# Substitutions in a minibinder against a DODA-type dioxygenase

The target was a DODA-type extradiol aromatic ring-opening family dioxygenase from Gammaproteobacteria.

Target sequence: MKHSPNILFISHGGGPMTLLGDEGHKEMVNCLQDIATKIIKPSAIIVVSAHWEETLPTITSGDKPSLIYDYYGFPQESYEIEYPCVGDPQLAEQIYNLLESAGIDANLNEQRGFDHGLFVPLKIMYPNADIPCVQLSLVNSLDPD

Starting binder: MSILLIIVSSSNFYIMFLSDDGGDKEEQIEAILEFLKSVDNPRIKKNLRIIREIIKKVFELNADDDDDQ

Backbone model:
């Protein structure tokens, strides 16, 4: 029967290379596809990516975030990748309230889109883009409190 | 509500399940944080407090769906 894990860690490299059919990334693509067949499809996804840092933890809160092609030097088709999943403003607000109640100042950002740390793995795992997503930034301050 | 948390890094080339359906959630949280400390990624290491709070919320939200029967 399918597993229902709550937390997944992914390490990747090469920006959009897994989406471009690169032979050196076939193992990662196969593994992500396999994981998606083995877990129960979630109703929402939170992505925390080491690629996105802010001075305060920031949560995407738009209804339909755009994509940010936060890489350079790749073929033109990598800047034309689509992943039109919706955001989840209610979940974003719940995360915001959680952080504030724990004494962690946070921001909601309705204008910030999803970067490749979200859309690259998710396009492999859930290519239909039918699961609402929220992306959360890390903090780049020298004082983590 | 069944929420999946994905933590994405750019350092090493691997994929891990950090939680399962059984066991003590507090023990799982501590094991996950120990794993994240072992990842050689200074951005993740700086943010373990924030990540801990998110993990706790994910476990809370997933458990509440079970309680609403």
């Amino acid at each position: 029967m399918k597993h229902s894990p709550n937390i997944l860690f992914i390490s990747h490299g090469g920006g959009p290379m897994t989406l471009l059919g690169d032979e050196g990334h076939k193992e990662m693509v196969n593994c992500l596809q396999d994981i998606a067949t083995k877990i129960i499809k979630p109703s929402a996804i939170i992505v925390v990516s080491a690629h996105w840092e802010e001075t305060l933890p920031t949560i995407t809160s738009g209804d339909k975030p755009s994509l940010i092609y936060d890489y350079y030097g790749f073929p033109q088709e990598s800047y034309e990748i689509e992943y039109p999943c919706v955001g989840d403003p209610q979940l974003a607000e719940q995360i915001y309230n959680l952080l504030e109640s724990a004494g962690i100042d946070a921001n909601l950002n309705e204008q910030r889109g999803f970067d490749h740390g979200l859309f690259v793995p998710l396009k492999i795992m859930y290519p239909n883009a039918d699961i609402p997503c929220v992306q959360l930034s890390l903090v780049n301050s020298l004082d983590p409190d | 509500m069944s929420i999946l948390l994905i933590i994405v890094s750019s350092s090493n080339f691997y994929i891990m399940f950090l939680s399962d359906d059984g066991g003590d959630k507090e023990e799982q949280i501590e094991a996950i944080l120990e794993f994240l400390k072992s990842v050689d990624n200074p951005r993740i290491k700086k943010n373990l407090r924030i990540i801990r709070e998110i993990i706790k919320k994910v476990f809370e939200l997933n458990a509440d769906d079970d309680d609403d029967q």

All structures and outcomes here were computed from models of the interface, not measured.

## The first strand and its surroundings

Design 1 made F13Q, D20R and R49Q in the starting binder, the first parent. Loop residue Phe13 had rested on target Met28, Asp20 had no steady contact, and Arg49, in the second helix, had met target Ile104 and the Ala102 backbone. Predicted binding was essentially unchanged, so the parent stayed. Gln13 added a hydrogen bond to target His25, while Gln49 lost the one to Ala102.

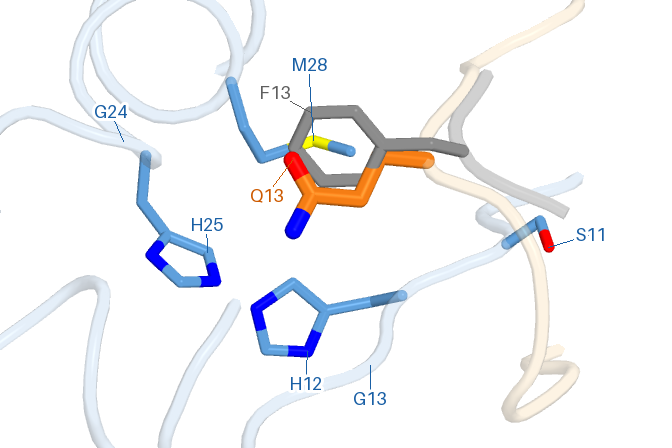
F13Q near target His25 and Met28, with the old side chain gray, the new one orange and target residues blue. Throughout, dashed lines are the polar contacts of just the one model drawn; the discussion ignores those that don't recur across predictions.

Design 2 combined L5W, I6Y and D21Y. In the first strand, Leu5 had contacted target Ile7 and Ile46, and Ile6 target Leu8, Ile10 and Ile45; loop residue Asp21 had hydrogen-bonded to the target Ser4 backbone. Predicted affinity was far lower. Trp5 also reached target Val48, Tyr6 reached Val47, Leu118 and Leu122, and Tyr21 made no steady contact. Despite the added contacts, the bulky rings may have crowded a tightly enclosed strand.

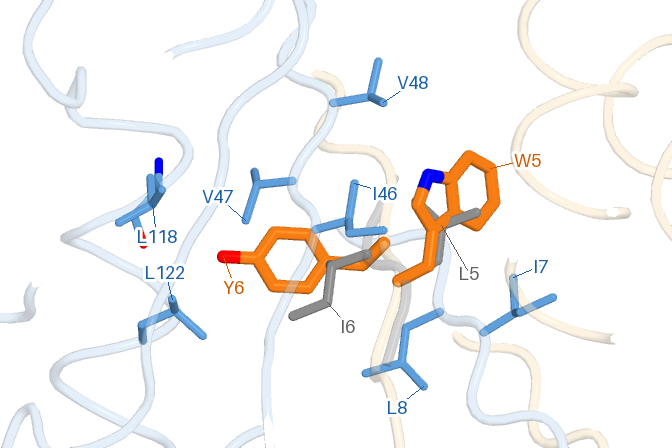
L5W and I6Y among target Ile7, Leu8, Ile46, Val48 and Leu122.

Design 3 introduced N12P, I32R and K46E. The Asn12 backbone had hydrogen-bonded to target Ser11, while helical Ile32 and Lys46 only grazed target Ile7 and Asn140, respectively. The set was predicted to be harmful. Pro12 lost the bond, Arg32 lay against target Ile7, and Glu46 remained peripheral. A stiffened loop or a charge beside a hydrophobic residue could explain the loss.

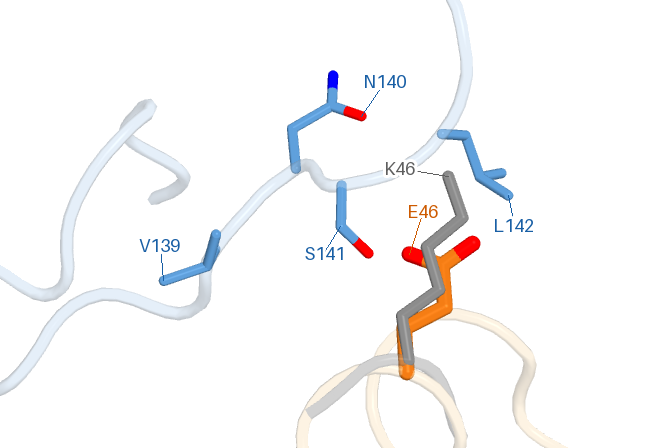
K46E near target Val139, Asn140, Ser141 and Leu142.

Design 4 tried L5F and I6M at the enclosed strand positions, plus R43M. In the second helix, Arg43 had formed a salt bridge with target Glu53 and a hydrogen bond to the Ala50 backbone. Predicted affinity held level, and the parent was retained. Phe5 reached target Val48, Met6 reached Pro121 and Leu122, and Met43 traded its polar bonds for packing against Leu138 and Asn140. Phenylalanine and flexible methionine perhaps fitted more easily than tryptophan and tyrosine.

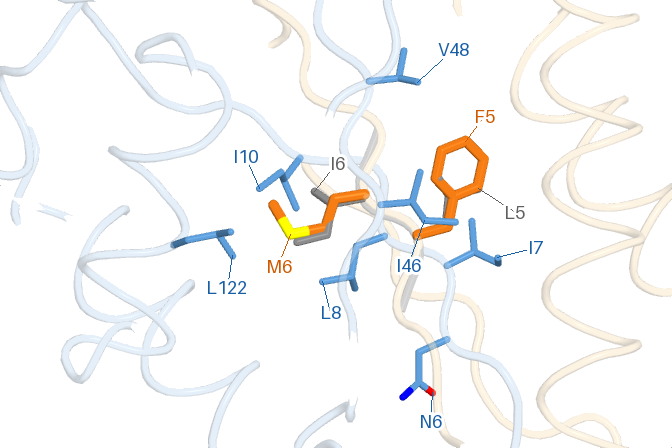
L5F and I6M beside target Ile7, Ile10, Ile46, Val48 and Leu122.

## The hairpin and the chain ends

Design 5 carried M16V, D20F and I54E. Met16, in the second strand, had paired its backbone with target Phe9, Asp20 had no steady partner, and Ile54, in the second helix, had leaned on target Leu136. Predicted binding was much weaker. No reliable bound arrangement emerged, so new contacts could not be read. Burying glutamate against a leucine was a plausible but unisolated cause.

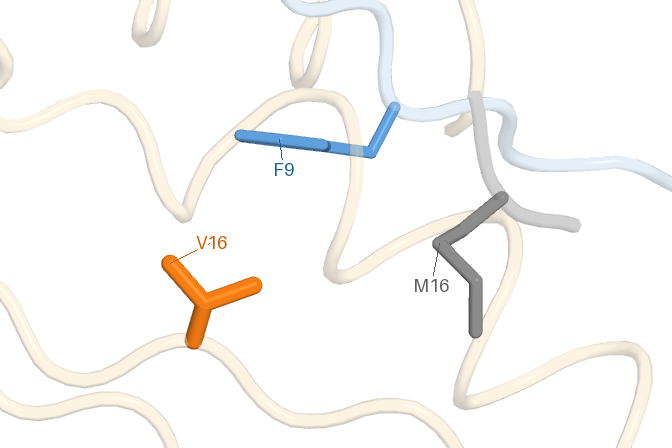
M16V beside target Phe9, with the variant overlaid on the parent's pose.

Design 6 brought together S11G, M16K and A63E. Binder Ser11, in the hairpin loop, had only brushed target Ser11 and His12; Met16 paired with target Phe9, and Ala63 had no steady contact. Predicted binding was stronger, and this became the parent. Gly11 formed backbone hydrogen bonds with target His12 and Gly13, Lys16 preserved the pairing, and Glu63 stayed free. Glycine's flexibility may have let the loop extend the pairing, though the substitutions were not separated.

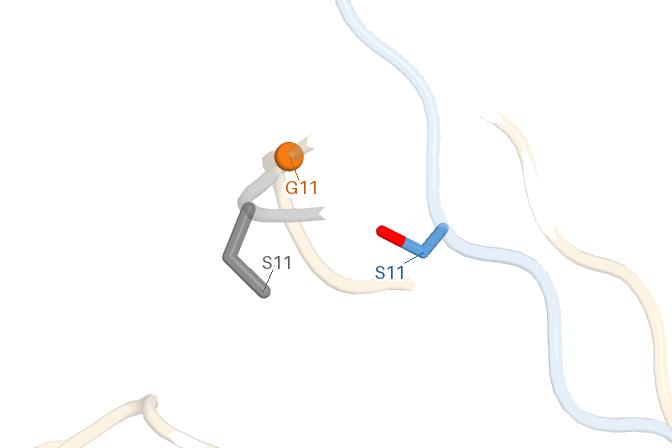
S11G in the binder next to target Ser11.

Design 7 made S2P, D21S and N47D. Ser2 had hydrogen-bonded to target Ser43, Asp21 had met target Ser4, and Asn47, in the second helix, had contacted target Leu138 and bonded to the Val139 backbone. Predicted affinity fell. Pro2 lost serine's side-chain bond but touched target Ile40 and Pro42, while Ser21 almost let go of Ser4. Asp47 kept its contacts, although its charge may have suited those nonpolar neighbors poorly.

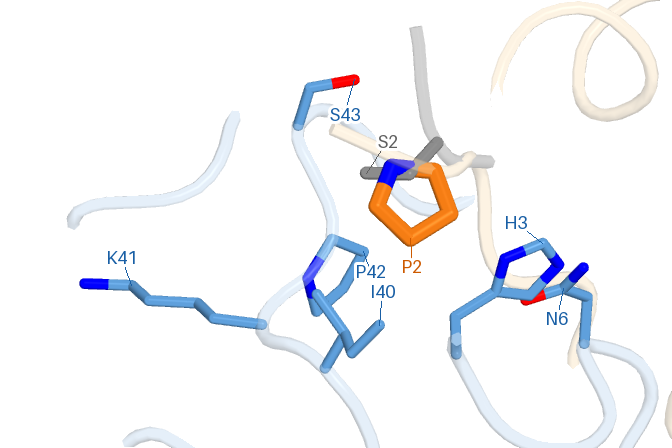
S2P near target Ile40, Pro42 and Ser43.

Design 8 combined S2Y, V8I and R43A. Ser2 had bonded to target Ser43, first-strand Val8 had touched target Ser49 and Gly117, and Arg43 had bridged to target Glu53. Together they were predicted to be harmless, but the parent stayed. Tyr2 spread over target Asn6, Ile40 and Pro42, and Ile8 exchanged Gly117 for Ile10. Ala43 lacked the salt bridge, again suggesting that it was dispensable.

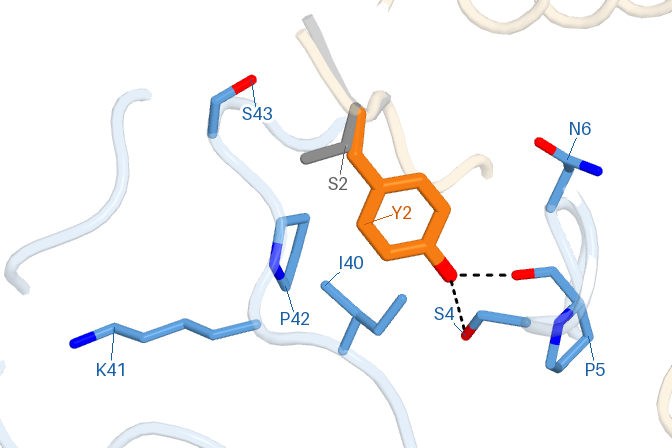
S2Y among target Ser4, Asn6, Ile40, Pro42 and Ser43.

Design 9 introduced S10H, F13Y and I15W around the hairpin turn. Ser10 had grazed target His51, Phe13 had lain on target Glu27, Met28 and Cys31, and Ile15 had nestled among target Leu8, Ile10, Cys31, Leu32 and Ile35. Predicted binding did not shift appreciably. His10 hydrogen-bonded to His51, Tyr13 lost Glu27, and Trp15 retained only Cys31 and Ile35. Gains and losses may have cancelled.

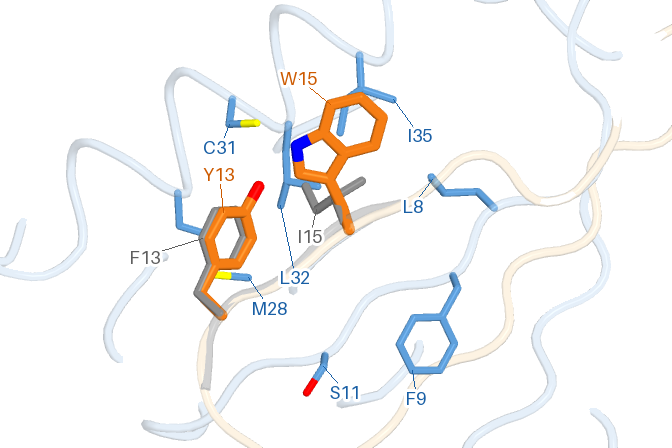
F13Y and I15W near target Met28, Cys31, Leu32 and Ile35.

## The helices and strand edges

Design 10 carried F17R, V39I and R43M. Second-strand Phe17 had contacted target Pro5, Leu8, Ile35 and Ile39, first-helix Val39 had touched target Phe9, and Arg43 had paired with target Glu53. Predicted affinity matched the parent's. Arg17 kept Leu8 and hydrogen-bonded to target Asn6, binder Ile39 still covered Phe9, and Met43 lay along target Leu138 to Asn140. Arginine's long hydrocarbon stem may have partly replaced the ring.

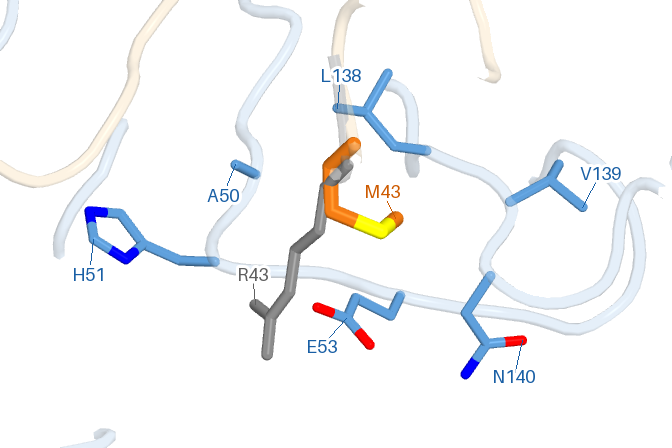
R43M near target Glu53, Leu138, Val139 and Asn140.

Design 11 tried S2R, Y14F and K46R. Ser2 had bonded to target Ser43, second-strand Tyr14 had rested on target Phe9, and Lys46 had skimmed target Val139 to Leu142. The changes were predicted to be neutral. Arg2 reached target Ile40 and Pro42, and Arg46 gained a salt bridge with target Glu53. Phe14 preserved tyrosine's contacts, suggesting that the hydroxyl contributed little.

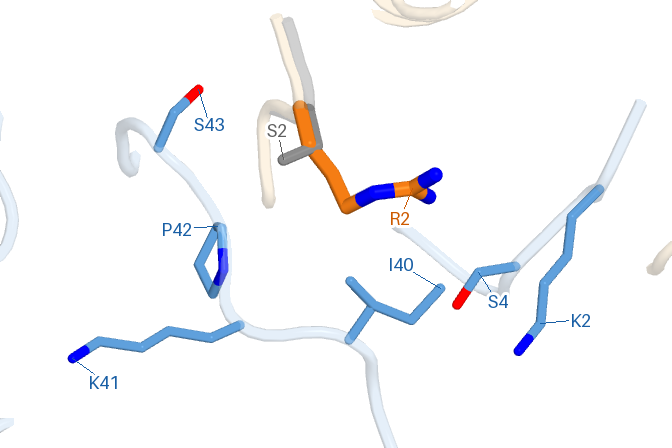
S2R beside target Ile40, Pro42 and Ser43.

Design 12 made I3F, F13Y and R43H. First-strand Ile3 had touched target Ala44 and Ile46, Phe13 target Glu27, Met28 and Cys31, and Arg43 target Ala50 and Glu53. Predicted binding stayed about the same. Phe3 exchanged Ile46 for target Leu91, Tyr13 lost Cys31, and His43 hydrogen-bonded to Glu53. These sites seemed able to accommodate alternative rings.

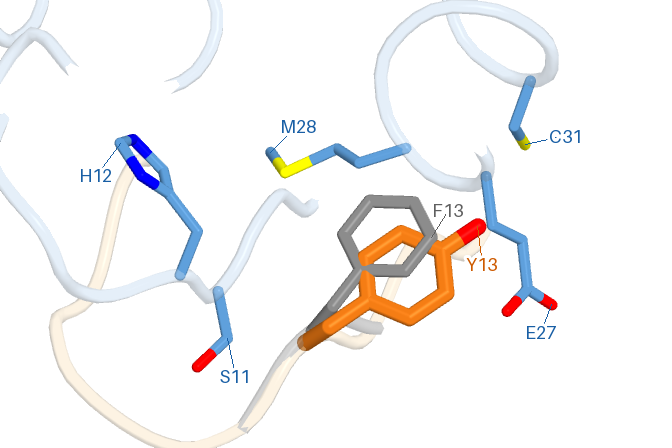
F13Y near target Glu27, Met28 and Cys31.

## The hairpin turn and the sheet face

Design 13 combined F13M, R43Y and N47D. Phe13 had lain on the target helix around Met28, Arg43 had bridged to target Glu53, and Asn47 had met target Leu138 and Val139. Predicted affinity was lower. Met13 shifted toward target His12 and His25, Tyr43 merely rested against Glu53, and Gly11 lost its bond to target Gly13. Asp47 again kept its contacts; its presence in both this design and design 7 cast suspicion on the charge without proving it responsible.

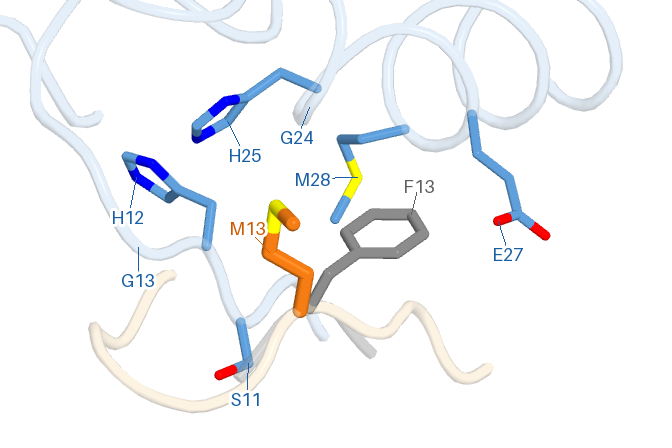
F13M near target His12, His25 and Met28.

Design 14 introduced F13N, I15V and K16N. Phe13 and Ile15 had shared the target helix around Cys31, and Lys16 had paired with target Phe9. No real change in binding was predicted. Asn13 hydrogen-bonded to the target Gly13 backbone, and Val15 kept most hydrophobic contacts. Asn16 maintained the pairing, consistent with a position that worked through its backbone.

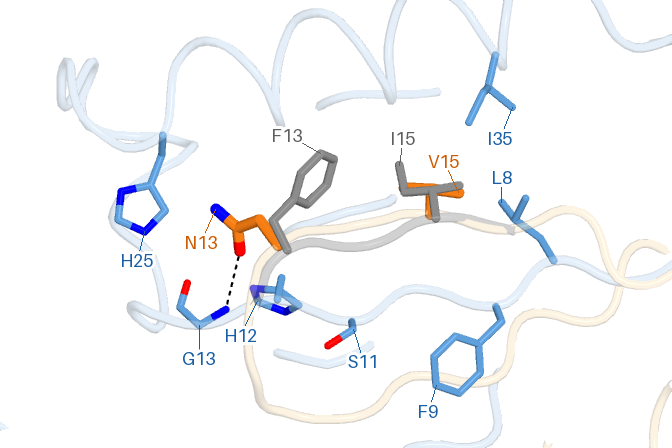
F13N and I15V near target Leu8, His12, Gly13 and Ile35.

Design 15 carried F13P, L18F and D21E. Phe13 had contacted target Glu27, Met28 and Cys31, second-strand Leu18 target Ile7 and Phe9, and Asp21 target Ser4. The set was predicted to be helpful and became the parent. Pro13 touched only target His25, while Gly11 gained a backbone bond to target Ser11. Phe18 kept Ile7 and added a backbone bond to target Asn6; Glu21 had no steady contact. Proline may have shaped the turn favorably, but no substitution could be credited alone.

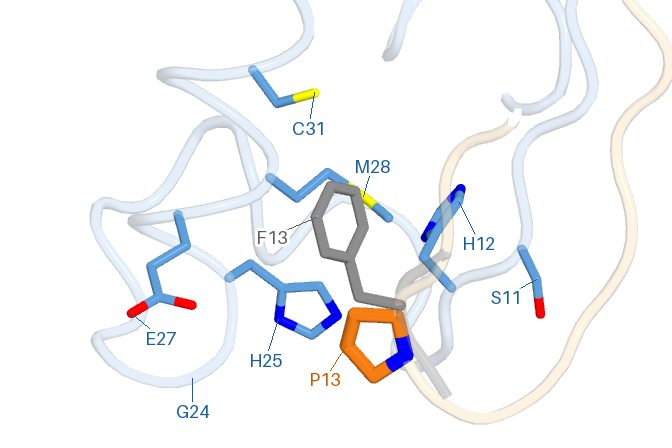
F13P near target His25, Glu27, Met28 and Cys31.

Design 16 made F35N, L36M and R43K. In the first helix, Phe35 and Leu36 had both covered target Phe9, while Arg43 had bonded to target Ala50 and Glu53. Predicted binding was weaker. Lys43 reproduced arginine's contacts, but Asn35 left Phe9, Met36 scarcely reached it, and Gly11 lost its backbone bonds to the target. Uncovering the aromatic ring was the likeliest cause.

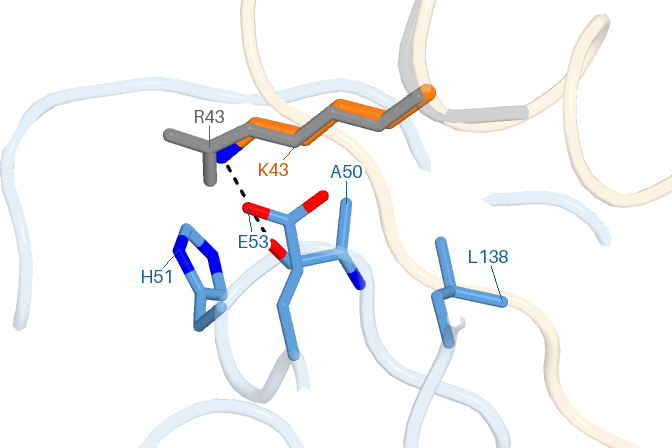
R43K near target Ala50, His51, Glu53 and Leu138.

## The interface as a whole

Design 15 was the best overall, with far stronger predicted binding than the start. It carried S11G, F13P, M16K, L18F, D21E and A63E, and its interface was modelled with confidence.

Final binder: MSILLIIVSSGNPYIKFFSDEGGDKEEQIEAILEFLKSVDNPRIKKNLRIIREIIKKVFELNEDDDDDQ

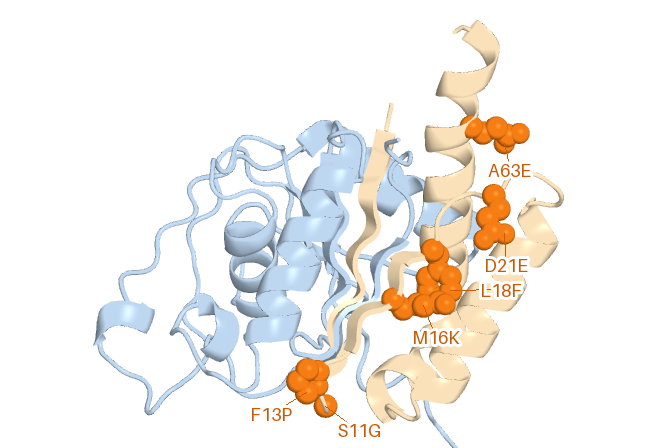
The final complex, with the target pale blue, the binder pale orange and side chains that differ from the start as orange spheres.

The predictions favored a binder that completed the target's sheet. Binder residues 2 to 9 paired with target Ser43 to Ala50 and Asn6 to His12, and residues 14 to 18 paired along target Ile7 to Ser11. Moderately sized hydrophobic side chains suited positions 3 to 8, and glycine at 11 with proline at 13 suited the turn.

The models also favored hydrophobic cover: Tyr14, Phe35, Leu36 and Val39 over target Phe9, Ile15 against the helix around target Cys31, and Ile50 and Ile54 against target Ile104 and Leu136, respectively. Neutral Asn47 appeared preferable beside target Leu138 and Val139, whereas positions 2, 13, 16 and 43 accepted varied side chains.

The predictions argued against tryptophan at 5 with tyrosine at 6, proline at 12, acidic residues at 47 or 54, and stripping the cover from target Phe9. Each warning remained an inference from substitutions made in groups.